A binder at this site had to fit a helical surface where acidic and basic side chains lay close together, along with a neighbouring strand that offered backbone hydrogen bonds. The target was a bacterial thiamine-binding protein domain-containing protein, and the binder was a nanobody. All structures and binding outcomes described here were computed, and none was measured.

Target sequence: MKVIVDFCLVPIGVGVSVSKYIAECEKILAEAGLKTQLHAYGTNIEGDWEDVFKAIQRCHERVHEMGAPRISSTIRLGTRTDREQTMEDKVRSVQEKLQVT

Starting nanobody: EVQLVESGGGLVQAGGSLRLSCAASGFDGIVLMTDWYRQAPGKQRVVVASIFGDGETDYSNSVKGRFTISRDNAKNTVYLQMNSLKPEDTAVYYCAAVQLLPSGGSKEYWGQGTQVTVSS

A model of the two together, with the target as the first chain:
């Protein structure tokens, strides 16, 4: 089953430099073969449900290994069974709906 | 076109030192991190050292205090200084870099590897 998620991982109890945690998460997502788009508040991820959530779990494990004692994550996800939809298609569909009227 | 080219491998006696280089070219965007991996005969490839875009470093427990990763931005080259080498350090060493693409996606690139052999 394909899923599109907006994933935001926030390490808690770490210093001011968080870019290394973001870099490690992006590496994990890329190694999992997932389509990603990094943005200001997180990363959009597209892929198979099991692969996406396995990669998210690995991100948590890795950030804990790097010394973050606590992590707070927000995941917004969507699935669709009536046709295939990509991250780009989802944005375009909303834009077309807004312009019908 | 992105290329990573490792050099500096070879045969060395136990207790000796080597310096590996990973020369990078063709990157179009931000390099989020660069890793050195190694793969011993019959074993899985593992990370031994990492350097991040902000210059922070991280090491596996097996190489801490013996290996040092560094970067020369003017030469687009990442180094691995390997000291106090042991026979267990015998492996093919690979560099890998994670780039943030202009599209917002992330991609990992690999070098071809360089052999390090530590004789007792």
């Amino acid at each position: 089953m394909k899923v599109i998620v907006d994933f935001c991982l926030v390490p808690i109890g770490v210093g001011v430099s968080v870019s290394k945690y973001i870099a490690e998460c992006e590496k994990i997502l890329a190694e999992a073969g997932l389509k990603t788009q990094l943005h200001a508040y997180g990363t959009n991820i597209e892929g198979d449900w099991e692969d996406v959530f396995k990669a998210i779990q690995r991100c948590h494990e890795r950030v804990h290994e790097m010394g973050a004692p606590r992590i707070s994550s927000t995941i917004r996800l969507g699935t669709r069974t009536d046709r295939e939809q990509t991250m780009e298609d989802k944005v375009r569909s909303v834009q077309e709906k807004l312009q019908v009227t | 076109e992105v290329q990573l080219v490792e050099s500096g491998g070879g045969l060395v006696q136990a207790g000796g030192s080597l310096r590996l280089s990973c020369a990078a070219s063709g990157f179009d965007g931000i390099v989020l991190m660069t890793d050195w991996y190694r793969q011993a005969p019959g074993k899985q490839r593992v990370v031994v050292a990492s350097i991040f875009g902000d210059g922070e470093t991280d090491y596996s427990n097996s190489v801490k205090g013996r290996f040092t990763i560094s970067r020369d931005n003017a030469k687009n080259t990442v180094y691995l200084q390997m000291n106090s080498l042991k026979p267990e350090d015998t492996a093919v060493y690979y560099c890998a870099a994670v780039q943030l693409l202009p599209s917002g996606g992330s991609k990992e690139y690999w070098g071809q590897g360089t052999q390090v052999t530590v004789s007792s």

Residues were numbered sequentially along each chain, without an antibody numbering scheme. In the starting model, CDR1 lay against the target helix around A23 and K27, CDR2 met the target from S17 to E24 and at R62, and CDR3 reached from the helix to the strand at T36 to L38. Each variant was made from the best design so far and compared with it.

In trial 1, the CDR2 mutation S50N was predicted to be deleterious. Binder S50 had only grazed target E24, and the variant could not be placed reliably on the target. A larger side chain may have been awkward here, although so slight a contact explained little.

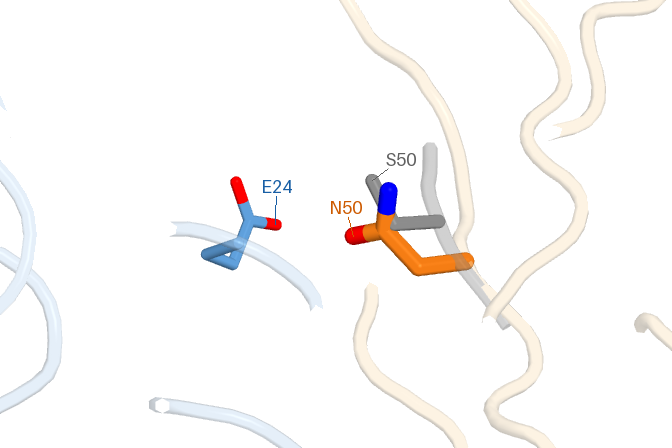
S50N is shown near target E24, with the old side chain in gray, the new one in orange and the target in blue. These views use one predicted model apiece and draw its polar contacts as dashes; some don't hold up in repeat predictions, and the text doesn't count them.

Trial 2 made S103D in CDR3, and predicted binding was greatly reduced. Binder S103 had formed a backbone hydrogen bond with target Q37, whereas the variant had no dependable binding geometry. Aspartate may have disturbed the loop's approach to the strand, but the contacts did not establish a cause.

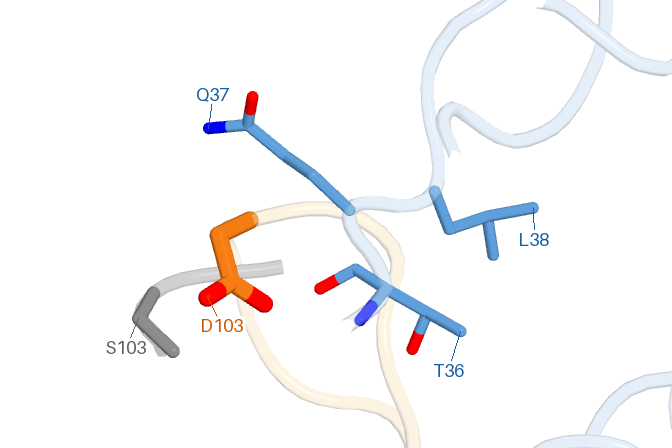
S103D is overlaid on the earlier design's pose beside target T36, Q37 and L38.

The CDR1 mutation D35L, in trial 3, was strongly disfavored by the calculation. Binder D35 had made a salt bridge with target K27 while lying near the like charge of target E24. The variant's placement was uncertain, but losing the salt bridge probably cost more than removing the repulsion gained.

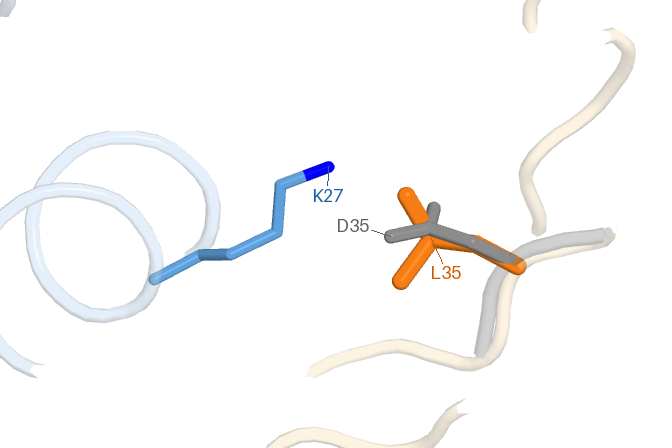
D35L is overlaid on the earlier pose beside target K27.

In trial 4, D54P in CDR2 was predicted to destabilize the complex severely. The aspartate had hydrogen-bonded to target S17 and S19, where a loop led into the helix, and no trustworthy arrangement emerged with proline. Proline lacks a polar side chain and restricts the backbone, either of which could have mattered.

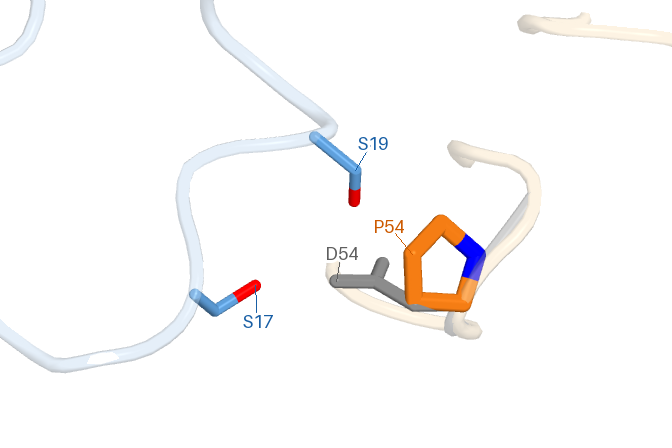
D54P is superimposed on the earlier pose with target S17 and S19.

With the CDR2 mutation F52E in trial 5, the modelled interaction became much weaker. The phenylalanine ring had rested against target K20, A23 and E24, while the variant's contacts could not be assigned with confidence. The likely cost was the loss of a broad packing surface, perhaps compounded by a new negative charge near target E24.

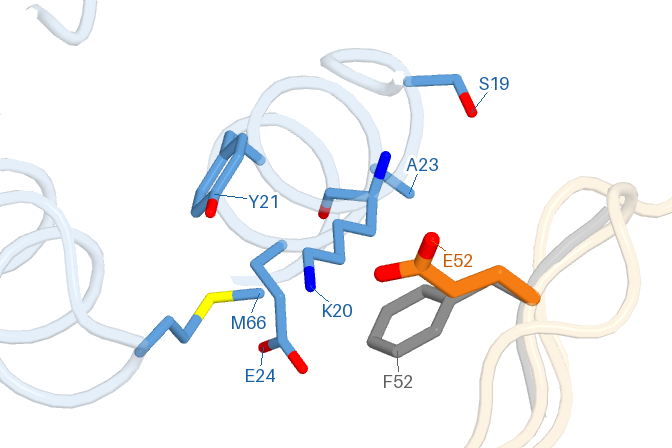
F52E is overlaid on the earlier pose among target residues including K20, A23 and E24.

Trial 6 introduced D58N in CDR2, which reduced predicted binding. Binder D58 had formed a salt bridge with target R62, and the variant lacked a well-defined bound position. Because asparagine is similar in size but neutral, the result suggested that the charge was useful in this design.

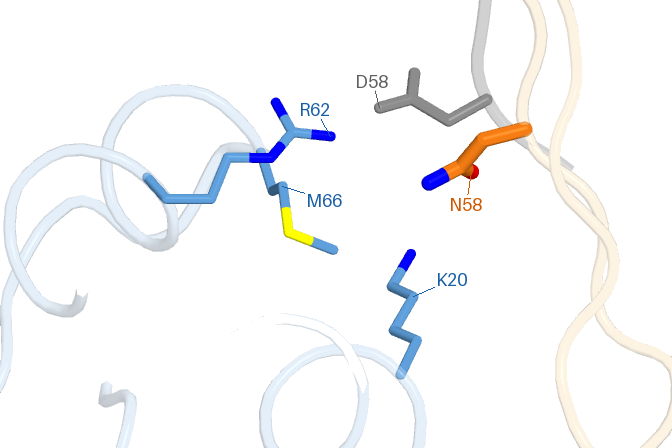
D58N is shown with target K20, R62 and M66.

In trial 7, the CDR3 mutation L100F was predicted to be highly deleterious. Binder L100 had made nonpolar contact with L38 on the target strand, and phenylalanine gave no reliable model of the complex. Both side chains are hydrophobic, so size or shape was the more plausible problem.

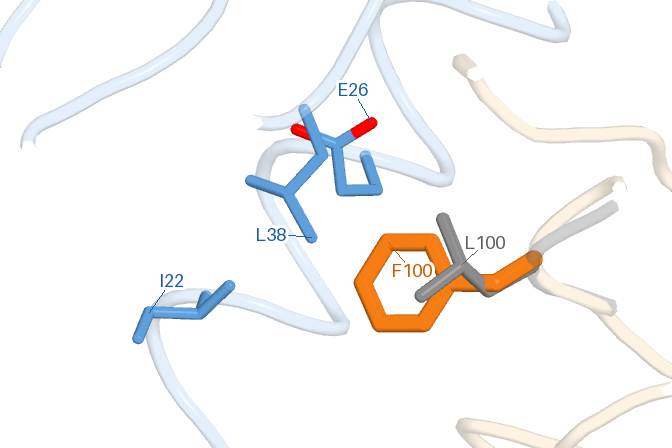
L100F is superimposed on the earlier pose with target I22, E26 and L38.

The calculation strongly disfavored S106D, the CDR3 mutation in trial 8. Binder S106 had linked helix and strand through a hydrogen bond to target E26 and a backbone hydrogen bond to target T36. The variant could not be positioned with confidence. Its larger side chain, lacking serine's hydroxyl, probably could not maintain that link, and the starting nanobody remained the best design so far.

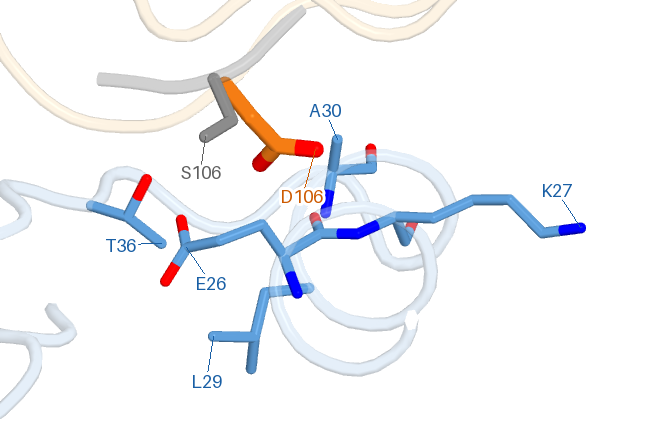
S106D is overlaid on the earlier pose near target residues including E26, A30 and T36.

In trial 9, G105Q in CDR3 improved predicted binding. Glycine had made only marginal contact with target T36 and Q37. Glutamine packed against target K35 and T36, hydrogen-bonded to the backbone of L34 and T36, and also formed a further hydrogen bond with T36. Its length and terminal amide apparently suited the polar groups at the start of the strand. The mutation was carried forward.

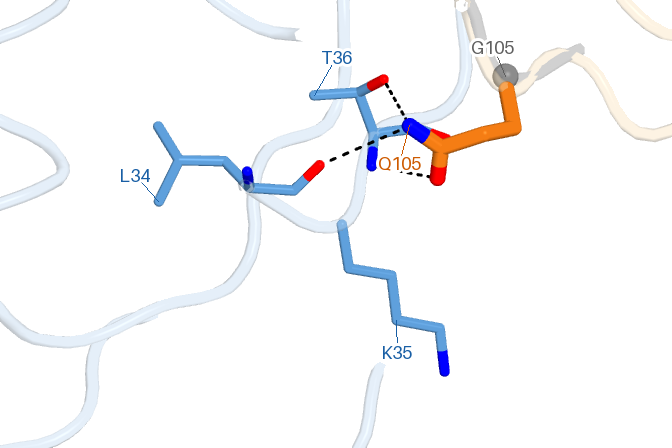
G105Q is shown with target L34, K35 and T36.

Trial 10 combined M33A in CDR1 with F52Y in CDR2, and the modelled interaction became far weaker. Methionine had covered target A23, E24 and K27, whereas alanine scarcely reached A23. Tyrosine kept the ring contacts with target K20, A23 and E24 and added a hydrogen bond to E24, while binder D35 came close to the like charge of E24. Lost packing at position 33 was a plausible cause, but the trial did not separate the mutations, and neither was kept.

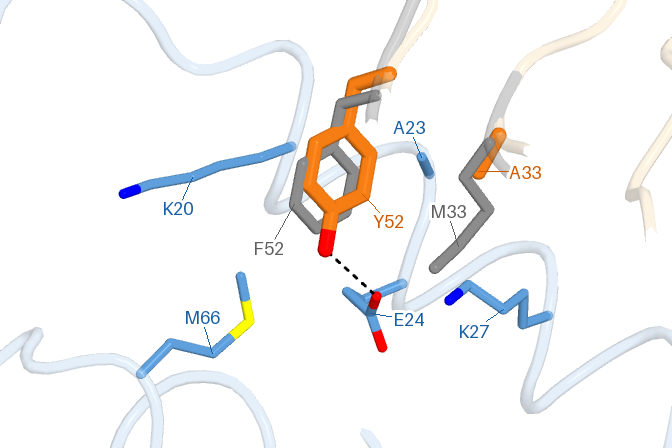
M33A and F52Y are shown with target K20, A23, E24, K27 and M66.

The CDR3 mutation Q99E, in trial 11, was predicted to be roughly neutral. Neither glutamine nor glutamate made a persistent contact with the target, so the added charge presumably had little to act on across the interface. Q99 was retained.

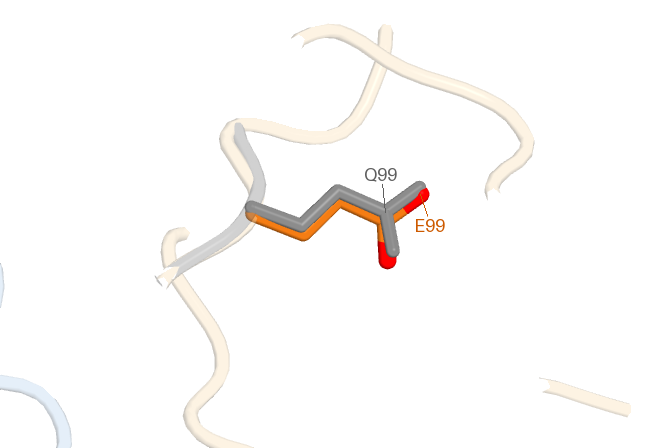
Q99E is shown with no target residue close enough to be drawn.

In trial 12, S50Y was predicted to destabilize the complex. Where serine had only brushed target E24, tyrosine lay against E24 and R62 and hydrogen-bonded to R62. These added contacts did not explain the loss. Together with S50N, the result suggested that a small side chain fitted better beside these charged target residues, and S50 stayed.

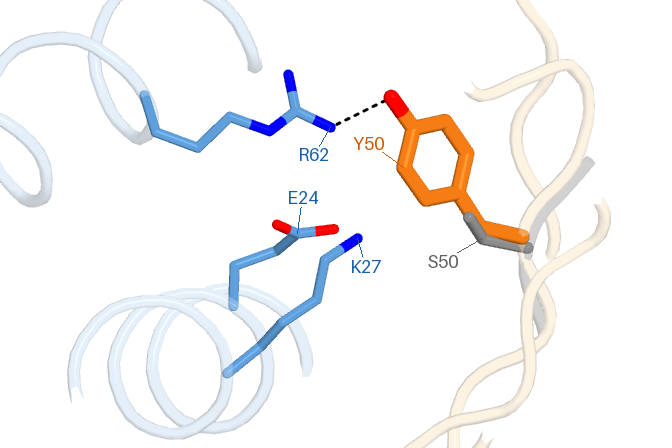
S50Y is shown with target E24, K27 and R62.

Trial 13 made E108L in CDR3, which was predicted to be beneficial. Binder E108 had pressed against target E31, bringing two negative charges together. Leucine preserved the packing without the charge, so relief of repulsion was the likely explanation. The mutation joined G105Q in the best design so far.

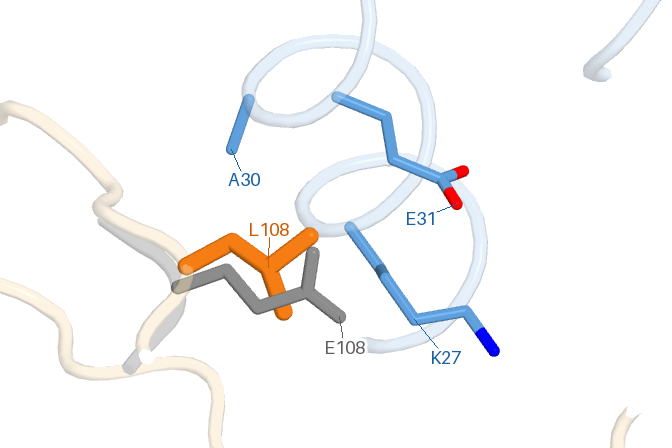
E108L is shown with target K27, A30 and E31.

With F52P in trial 14, predicted binding fell sharply. Proline still touched target K20 but lost the contacts that phenylalanine had made with A23 and E24. Elsewhere, binder M33 no longer packed against target K27, and binder E56 lost its hydrogen bond to target S17. As with F52E, the aromatic ring appeared important, and here its replacement seemed to unsettle neighbouring contacts too.

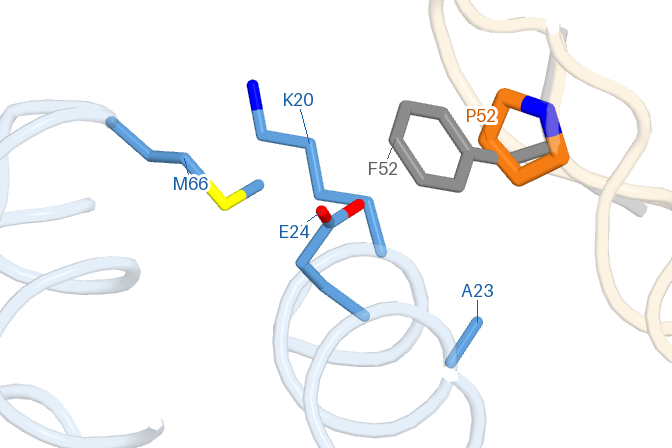
F52P is shown with target K20, A23, E24 and M66.

Trial 15 paired S106D with L108A and was strongly disfavored by the calculation. Binder S106 had packed against and hydrogen-bonded to target E26, and binder L108 had rested on target E31. No dependable complex was obtained for the pair. S106D alone had been highly deleterious in the earlier prediction and might have sufficed here, leaving the effect of L108A unknown.

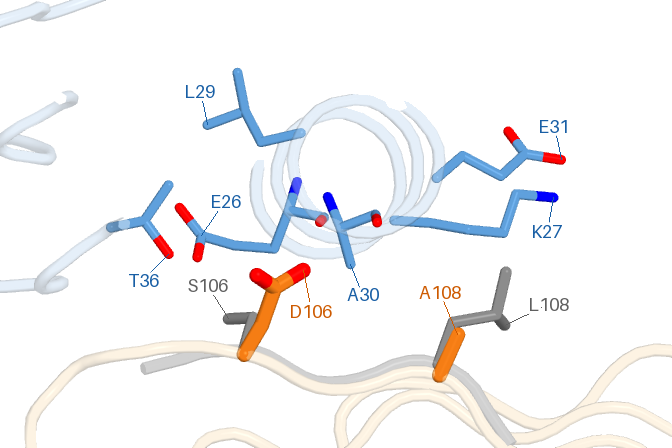
S106D and L108A are overlaid on the earlier pose near target residues including E26, E31 and T36.

In trial 16, S106N greatly weakened the modelled interaction. The serine had sat against target E26 and hydrogen-bonded to it, while the variant's binding geometry was unresolved. Asparagine is uncharged, so repulsion from E26 could not account for both substitutions at this position. A tight space suited to a small hydroxyl side chain was the more consistent inference.

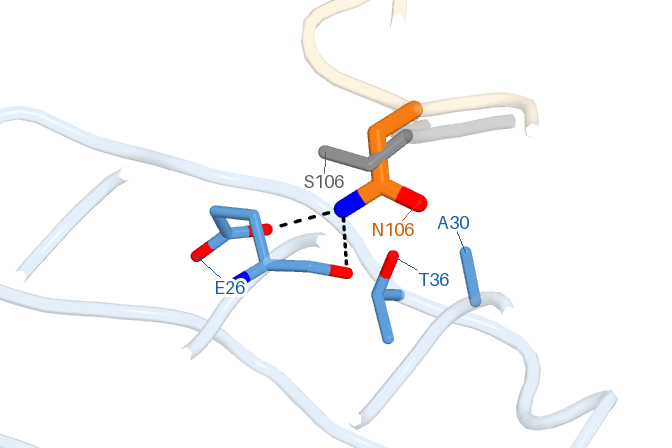
S106N is shown with target E26, A30 and T36.

Trial 17 combined D28T in CDR1 with F52Y, and the pair was predicted to stabilize the complex. Binder position 28 had no lasting target contact before or after. Tyrosine preserved the packing against target K20, A23 and E24 and added a hydrogen bond to E24, although binder D35 again came near that acidic residue. The new bond offered a reasonable explanation, but an indirect contribution from D28T could not be excluded. The result also pointed toward M33A as the liability in trial 10. Both D28T and F52Y were carried forward.

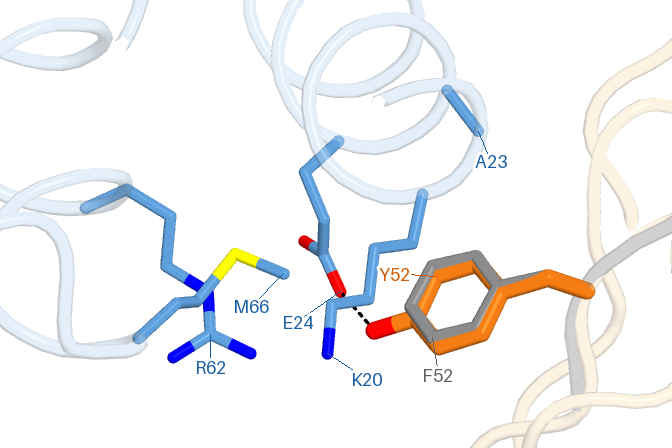
F52Y is shown with target K20, A23, E24, R62 and M66.

In trial 18, M33L left predicted binding essentially unchanged. Leucine covered target A23, E24 and K27 as methionine had, which alanine had not done. The position therefore seemed to call for nonpolar bulk more than for methionine specifically. M33 was retained.

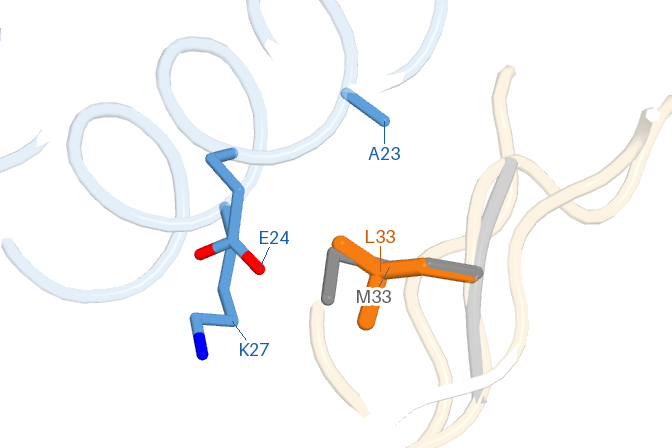
M33L is shown with target A23, E24 and K27.

The best design overall came from trial 17 and carried D28T, F52Y, G105Q and E108L. Its predicted binding was greatly improved over that of the starting nanobody, and its interface was modelled with confidence.

Final nanobody: EVQLVESGGGLVQAGGSLRLSCAASGFTGIVLMTDWYRQAPGKQRVVVASIYGDGETDYSNSVKGRFTISRDNAKNTVYLQMNSLKPEDTAVYYCAAVQLLPSGQSKLYWGQGTQVTVSS

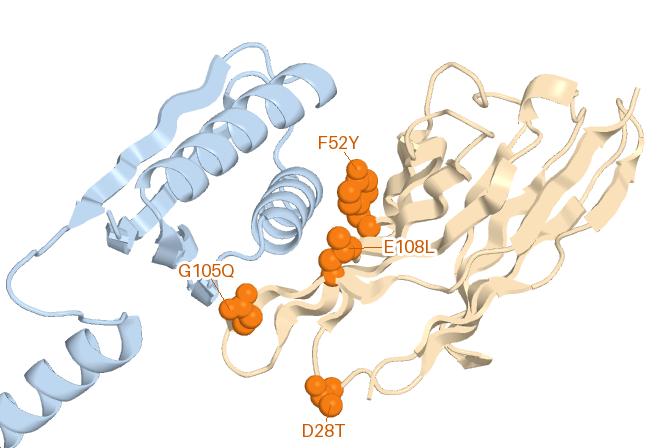
The whole final complex is shown with the target in pale blue, the binder in pale orange and the side chains that differ from the start as orange spheres.

Against the target helix, the predictions favored an aromatic ring at binder position 52, with tyrosine able to hydrogen-bond to target E24, and a sizeable nonpolar residue such as methionine or leucine at 33. Around that packing, they favored aspartate at 35 for target K27, aspartate at 54 for target S19, and leucine over glutamate at 108 beside target E31. Aspartate was also preferred to asparagine at 58, although its salt bridge to target R62 was not among the final contacts. Along the target strand, the preferred binder residues were leucine at 100, glutamine at 105 to reach the backbone, and serine at 103 and 106. The calculations argued against removing the ring at 52, enlarging 50, 100 or 106, placing proline at 54, or adding aspartate at 103. Removing an acidic side chain near a like charge was favored at 108, where packing survived, but disfavored at 35, where it also supplied a salt bridge.